Target, a glutathione S-transferase family protein from Zooshikella (possibly one domain of it): MITFFSHDDCLNAYSVRLMMSILGTSFKQRAFKEAPLNEQHYATWAANGLGAMPVMHDGTLKLHQTAAMLTYLSRAYASELWMPLTPPALARVNQWLNIARGDWLPCTNQHLTIQQRWQRLDTGLSLIEQQLASASWLIGHRPTIADIACYPLLTATGIEDAIFKDYPYILKWVSRVQTLPNFIPAPQTTNT

Starting design, a 64-residue minibinder: SALSPEDRARLKEFKAINFRAVVAALRGDAAAVEELVREMEGYTDIPQARRNLEEFRRNYRRLR

The two are predicted to dock like this:
């Protein structure tokens, strides 16, 4: 039984909830403050100013990195197509997980000015658009956890409909993600 | 305290224009920047939009 400890409206939690929903994986939802204190500490550190990071338990397994959670879910509860194991494909999935966390996710960072966040968003959109010009999904012909890690970041802007006309391959990819079985919409970002 | 539904919608429109202006500036498209700034000026009755436009203008001058 998976127990998932998260804040409401957490974008990082949405990526993992989306994956569990697509896979049909059942879980028990708990508030983040109900996780053990050391795990709250590690998850907060892992957030690195990028919003709250969830905690996941599955039996004795305890995780506080969403990339690790997506990797685990893909290997334990899905076919290997969601996390391909050939060395080049595995490396490319990991590259996108790092791009989502390191280069692009900061576009939601409250410690940056709006102009800095928009510049980072443009960088991420451009990388994804370029890849999608030659493939239906970030790794190739089928979805992987790379797509699940990157998709939620587009929803964090609150302006995705308005900007996607400039990124036609992303617009098509968004439609493909939204038609995955058991897709759930992102939590609403209300204001700021 | 909270923005009206109309002003929330207008602020969302402004944010999209602001994003496109940042992109145009980074790509050196001065004509697009000028047009997008004129569009953003239509939202400056909203304080957040006014502040963000002022920030854009400062950053654009430094970029040139």
């Amino acid at each position: 039984m998976i127990t998932f400890f998260s804040h409401d409206d957490c974008l990082n939690a949405y990526s993992v909830r989306l994956m569990m929903s697509i896979l049909g994986t059942s879980f028990k939802q708990r508030a983040f403050k109900e996780a053990p204190l050391n795990e709250q500490h590690y998850a907060t550190w892992a957030a690195n100013g990028l919003g709250a990071m969830p905690v996941m338990h599955d039996g004795t397994l305890k995780l506080h990195q969403t990339a690790a959670m997506l990797t685990y879910l893909s290997r334990a509860y899905a076919s290997e197509l969601w996390m391909p194991l050939t060395p080049p494909a595995l490396a490319r999935v990991n590259q996108w997980l790092n791009i989502a966390r390191g280069d692009w996710l900061p576009c939601t960072n409250q410690h940056l000015t709006i102009q800095q966040r928009w510049q980072r968003l443009d960088t991420g959109l451009s990388l994804i658009e370029q890849q999608l010009a030659s493939a239906s999904w970030l790794i190739g012909h089928r979805p992987t956890i790379a797509d699940i890690a990157c998709y939620p970041l587009l929803t964090a802007t609150g302006i995705e409909d308005a900007i996607f006309k400039d990124y036609p391959y992303i617009l098509k990819w968004v439609s493909r993600v939204q038609t995955l079985p058991n897709f759930i919409p992102a939590p609403q970002t209300t204001n700021t | 305290s909270a923005l009206s539904p109309e002003d929330r919608a207008r602020l969302k429109e402004f944010k999209a224009i602001n994003f496109r202006a940042v992109v145009a500036a980074l790509r050196g498209d001065a004509a697009a920047v000028e047009e997008l700034v004129r569009e953003m000026e239509g939202y400056t009755d909203i304080p957040q939009a006014r502040r963000n436009l002022e920030e854009f203008r400062r950053n654009y001058r430094r970029l040139r």

The site discussed here lies mainly on two stretches of the target. One runs from loop residue T113 into a helix bearing I114, Q115, W118, Q119, L121, D122, T123 and L125. The other runs from loop residues G158 and I159 through helical A162, I163, K165 and D166 to Y167. All structures and binding outcomes below are computed, not measured. Each mutant is built on the baseline, the best design up to that point, and compared with it. The first baseline is the starting design, which has no reliably predicted position on the target.

In terms of predicted binding, A16S is a step backward from the baseline. The substitution adds a hydroxyl to a small side chain in the binder's first helix. Neither version settles into a dependable pose, so contacts cannot explain the loss. Serine generally favors a helix less than alanine does, which may contribute.

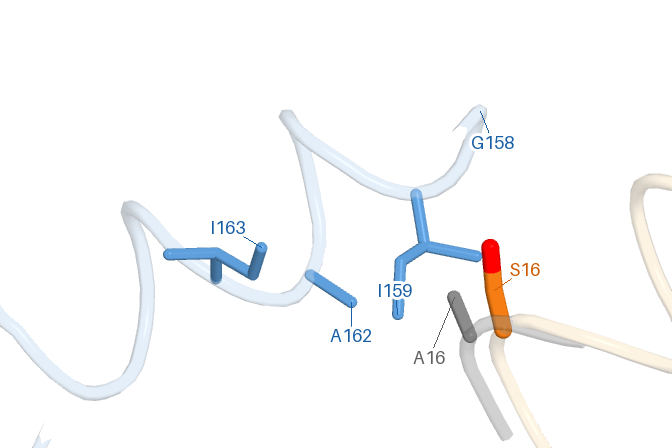
A16S near target G158, I159, A162 and I163, with the old side chain in gray, the new one in orange and target residues in blue. These views use one predicted model apiece and draw its polar contacts as dashes; some don't hold up in repeat predictions, and the text doesn't count them.

The binder bearing K12R/E55A is predicted to engage the target less tightly than the baseline does. Position 12, in the first helix, keeps its positive charge, while position 55, in the third, gives up a carboxylate for a methyl group. The pose remains uncertain, and the loss cannot be assigned to either substitution.

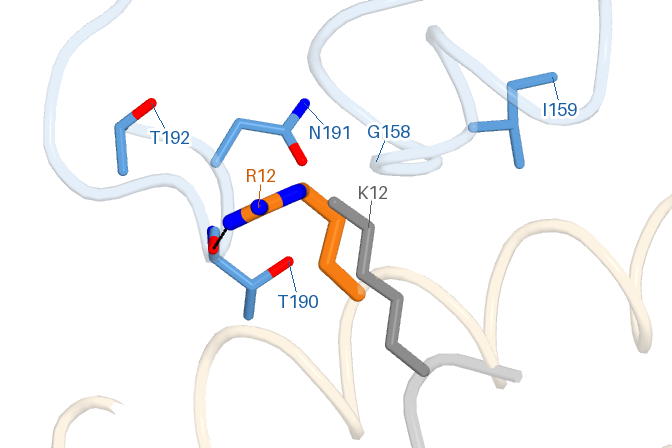
K12R with target G158, I159 and T190 to T192.

The K15Q/N18W variant is a weaker predicted binder than the baseline. It removes a positive charge from the first helix and puts a large indole in place of a small amide one turn further on. Again there is no trustworthy interface to inspect, before or after.

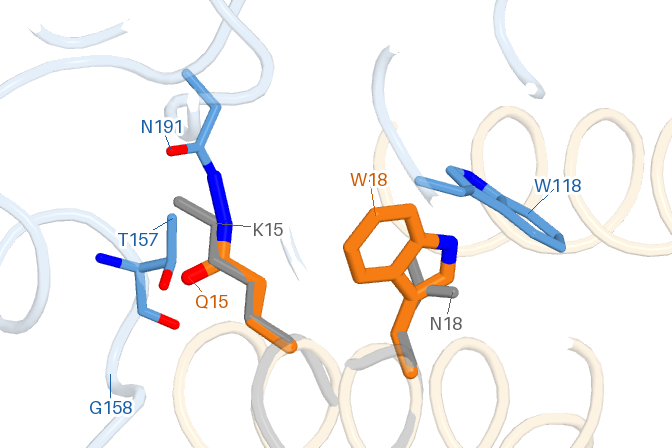
K15Q/N18W with target W118, T157, G158 and N191, the old binder laid onto the new pose.

N18W alone probably leaves the binder holding the target less tightly, according to the model. Tryptophan at 18 is therefore unfavorable even with K15 intact, although the unresolved pose gives no structural reason. The starting design remains the baseline.

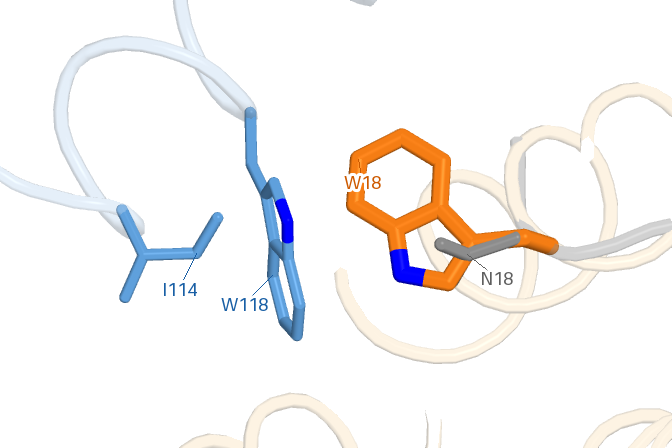
N18W with target I114 and W118, the old binder laid onto the new pose.

A24K counts as a winner for predicted binding. The binder now takes up a defined position, with its first helix lying against the site. The new lysine in that helix makes no consistent contact with the target, so direct interactions do not account for the gain. One possibility is that added positive charge suits a surface carrying the target's D122 and D166. A24K is carried forward as the baseline.

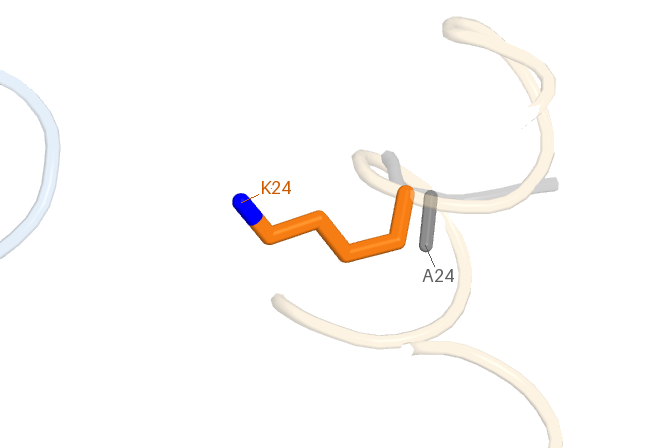
A24K, with no target residue close enough to be drawn.

For modelled binding, N18Y is a large step backward. In the baseline, binder N18 donates or accepts a hydrogen bond with target Q115 and rests against W118. With tyrosine there, the model can no longer place the binder with confidence. The long phenol side chain may be a poor fit where a short polar group meets both target residues.

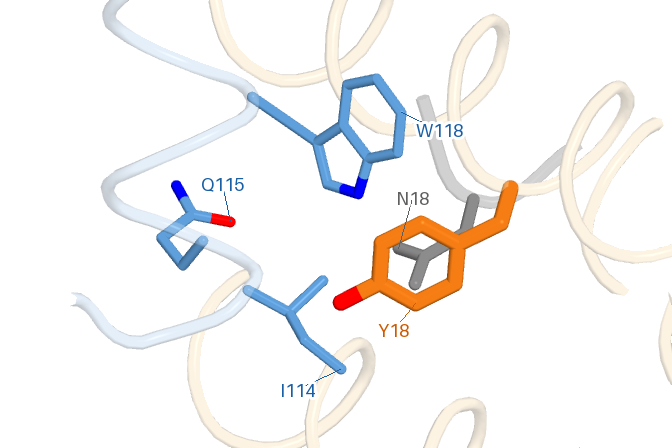
N18Y with target I114, Q115 and W118.

With K12Q/A16F, the binder is expected to engage the target far less tightly than the baseline does. Binder K12 only grazes target G158 and I159 beforehand, whereas A16 sits against I159. The mutant has no dependable pose. An alanine in direct contact may leave too little room for a phenyl ring, but the lysine's charge disappears at the same time, so the cause is not isolated.

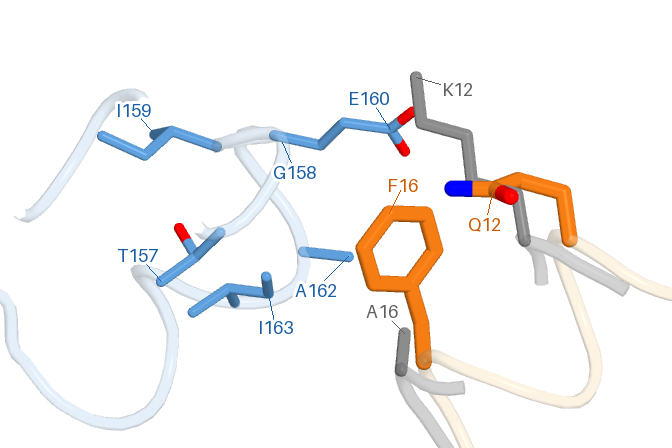
K12Q/A16F with target T157 to E160, A162 and I163.

The N18I/N52F variant is a much weaker binder in the prediction. Both asparagines work on the same part of the target: N18 meets Q115 and W118, while N52, in the third helix, lies against I114 and has a backbone hydrogen bond with Q115. The defined pose vanishes when both become hydrophobic. Isoleucine cannot replace the side-chain hydrogen bonding of N18, and phenylalanine may crowd I114, so either could be responsible.

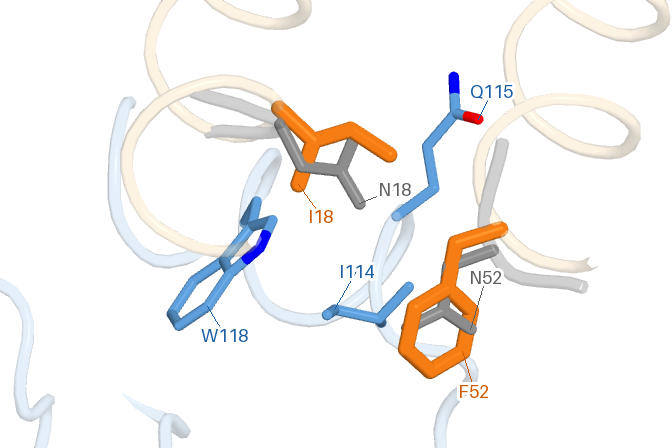
N18I/N52F with target I114, Q115 and W118.

K12E/E55Y likely leaves the binder gripping the target far more loosely, going by the computation. It reverses the charge at position 12, on the fringe of target G158 and I159, and puts an aromatic ring where binder E55 leans on T113 and Q115. No reliable pose survives. Either the new negative charge or the added bulk could be at fault.

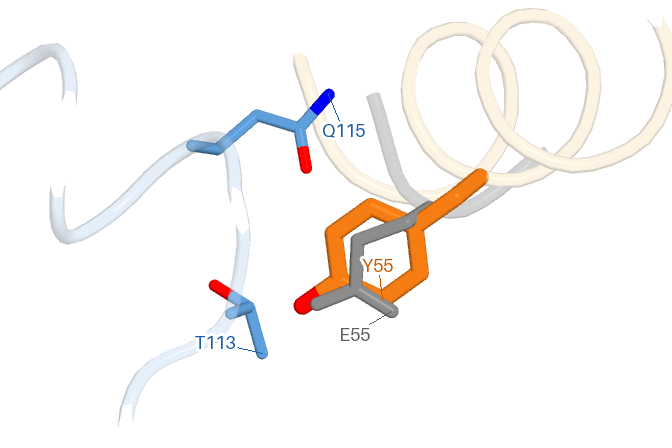
E55Y with target T113 and Q115.

V23Y is a heavy loser for predicted binding. Binder V23, in the first helix, lies against target D122 in the baseline, and the tyrosine mutant cannot be placed with any certainty. Because this is a single substitution, the loss belongs to position 23. A reasonable inference is that the space suits a compact side chain and cannot take a large ring.

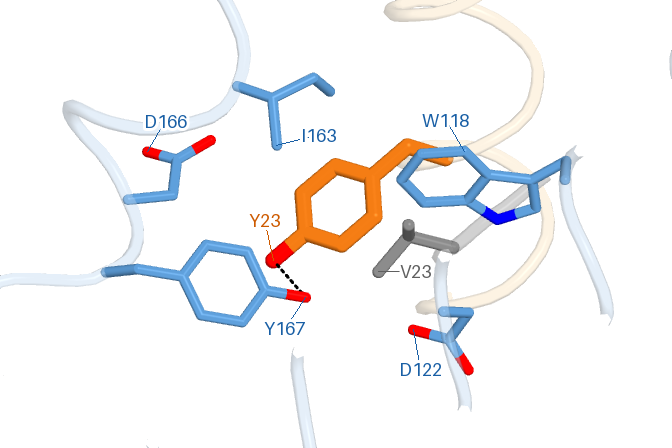
V23Y with target W118, D122, I163, D166 and Y167.

In terms of computed binding, N59W is a large improvement over the baseline. Binder N59, in the third helix, hardly reaches target Q115, whereas the tryptophan packs against it. The broad indole plausibly fills a gap and covers the glutamine side chain. The gain comes even though binder R20 loses its contact with target A162 and binder E55 loosens from Q115. The baseline is now A24K/N59W.

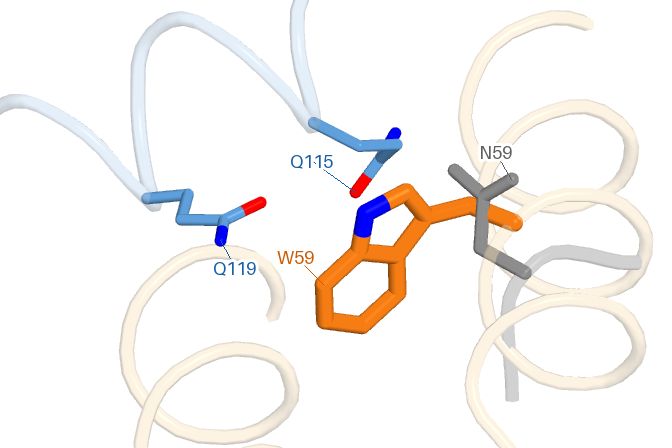
N59W with target Q115 and Q119.

The binder bearing N18Y on this new baseline is modelled as engaging the target far less tightly. This time the mutant keeps a pose that can be examined. N18 hydrogen-bonds to both target Q115 and W118 and packs against W118. Tyrosine retains the bond to Q115 and reaches I114, but lets go of W118. Binder V22 also comes away from target Q119, and N52 loses its hold on I114 and Q115. The larger side chain seems to unseat its neighbors, at a cost that its own new contact does not repay.

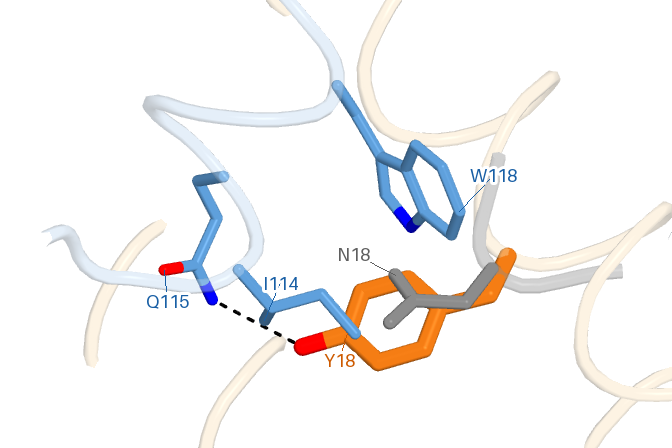
N18Y with target I114, Q115 and W118.

The F19K/E55T variant is predicted to be a much weaker binder than the baseline. Binder F19, in the first helix, nestles among target W118, L121, L125, I159 and I163 and also touches D122, while E55 only brushes T113 to Q115. The mutant has no credible pose. Putting a charged lysine into that largely hydrophobic pocket is the likelier cause, though E55T is not tested separately.

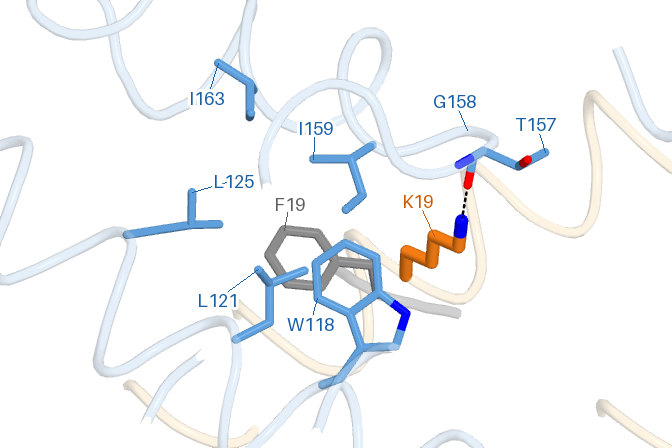
F19K with target W118, L121, L125, T157 to I159 and I163.

N18H/L26R probably makes the binder hold the target more tightly, as computed. Histidine keeps the hydrogen bond to target Q115, gives up the one to W118, and packs against I114, Q115 and W118. Its ring is polar and smaller than those of tyrosine and tryptophan, which may explain why it is accommodated. Further along the first helix, L26 merely rests on target Q119. Arginine keeps that contact, hydrogen-bonds to the Q119 backbone and to T123, and forms a salt bridge with D122, making fuller use of this polar patch.

The surrounding contacts shift too. Binder K15 gains contact with target I114 and a backbone hydrogen bond with W118, and R20 returns to A162. Binder R27 loses its own salt bridge with D122, and N52 its backbone hydrogen bond with Q115. The credit cannot be divided between the substitutions, and both join the baseline.

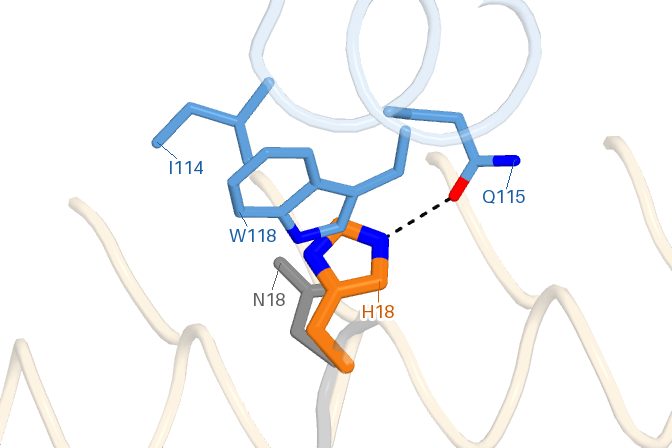
N18H with target I114, Q115 and W118.

F14S/L63R comes out a winner for predicted binding. Neither position, 14 in the first helix or 63 in the third, touches the target consistently before or after, and elsewhere binder F56 loses its contact with target Q115. The contacts therefore do not explain the gain. Exchanging hydrophobic side chains for polar ones could act indirectly, through the binder's shape or charge. Both substitutions are carried forward.

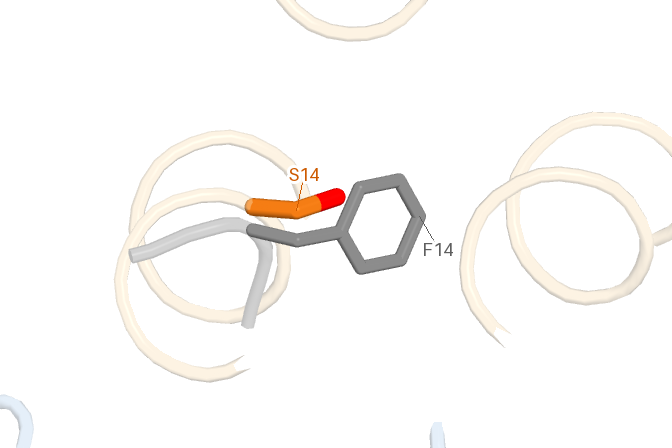
F14S, with no target residue near enough to be drawn.

In terms of predicted binding, K12L/E55Q is neither a clear gain nor a clear loss. Binder K12 packs against target G158, while leucine just skims T157 to I159. Binder E55 hydrogen-bonds to T113 and lies against T113 and Q115, while glutamine keeps only the packing on T113. These edge contacts appear dispensable, unless the two substitutions offset each other. The baseline stays as it is.

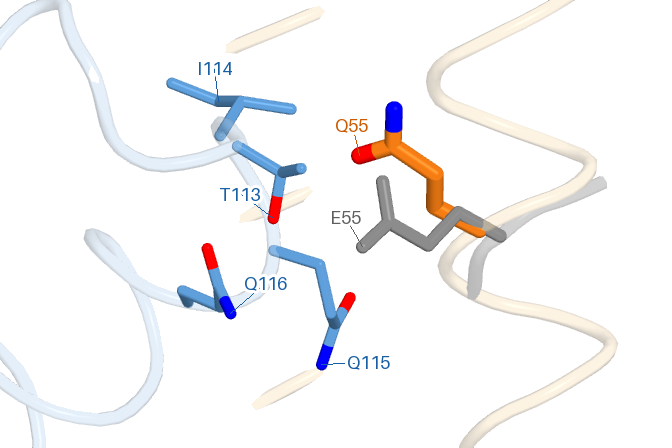
E55Q with target T113, I114, Q115 and Q116.

The best design overall is F14S/N18H/A24K/L26R/N59W/L63R, which has a confidently modelled interface and far better predicted binding than the start.

Its sequence: SALSPEDRARLKESKAIHFRAVVKARRGDAAAVEELVREMEGYTDIPQARRNLEEFRRWYRRRR

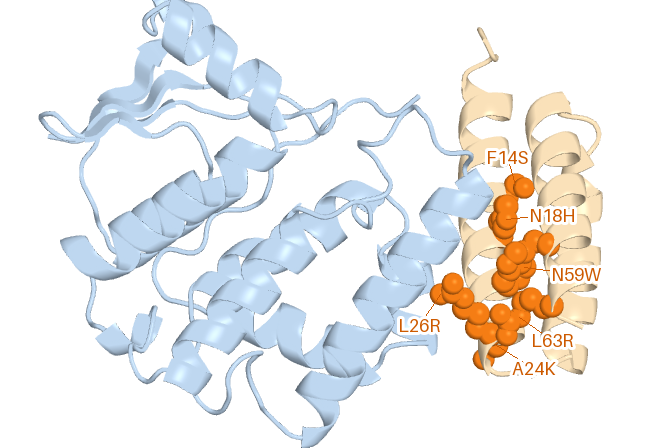
The whole final complex, with the target in pale blue, the binder in pale orange and side chains that differ from the start as orange spheres.

The predictions favor a binder whose first helix sets a hydrophobic aromatic residue, F19, into the pocket formed by target W118, L121, L125, I159, I163 and Y167. Compact nonpolar side chains flank it: A16 against target I159, V22 against W118 and Q119, and V23 against D166. Position 18 is best served by a modestly sized polar group, asparagine or histidine, that hydrogen-bonds to target Q115 while staying on W118.

Positive side chains suit the target's acidic residues. In the final model, binder R26 pairs with D122, K24 now forms a salt bridge with D166, and R27 hydrogen-bonds to the D166 backbone. This preference may not extend to binder R20, which sits close to the like charge of target K165. On the third helix, the predictions favor tryptophan at 59, which ends up covering target Q115 and Q119 and hydrogen-bonding to Q119, with N52 and E55 lying along I114 and T113.

The clearest substitutions to avoid are tyrosine or tryptophan at 18 and tyrosine at 23. On the weaker evidence of paired substitutions, the predictions also argue against a charge at 19, bulk at 16, and making both 18 and 52 hydrophobic.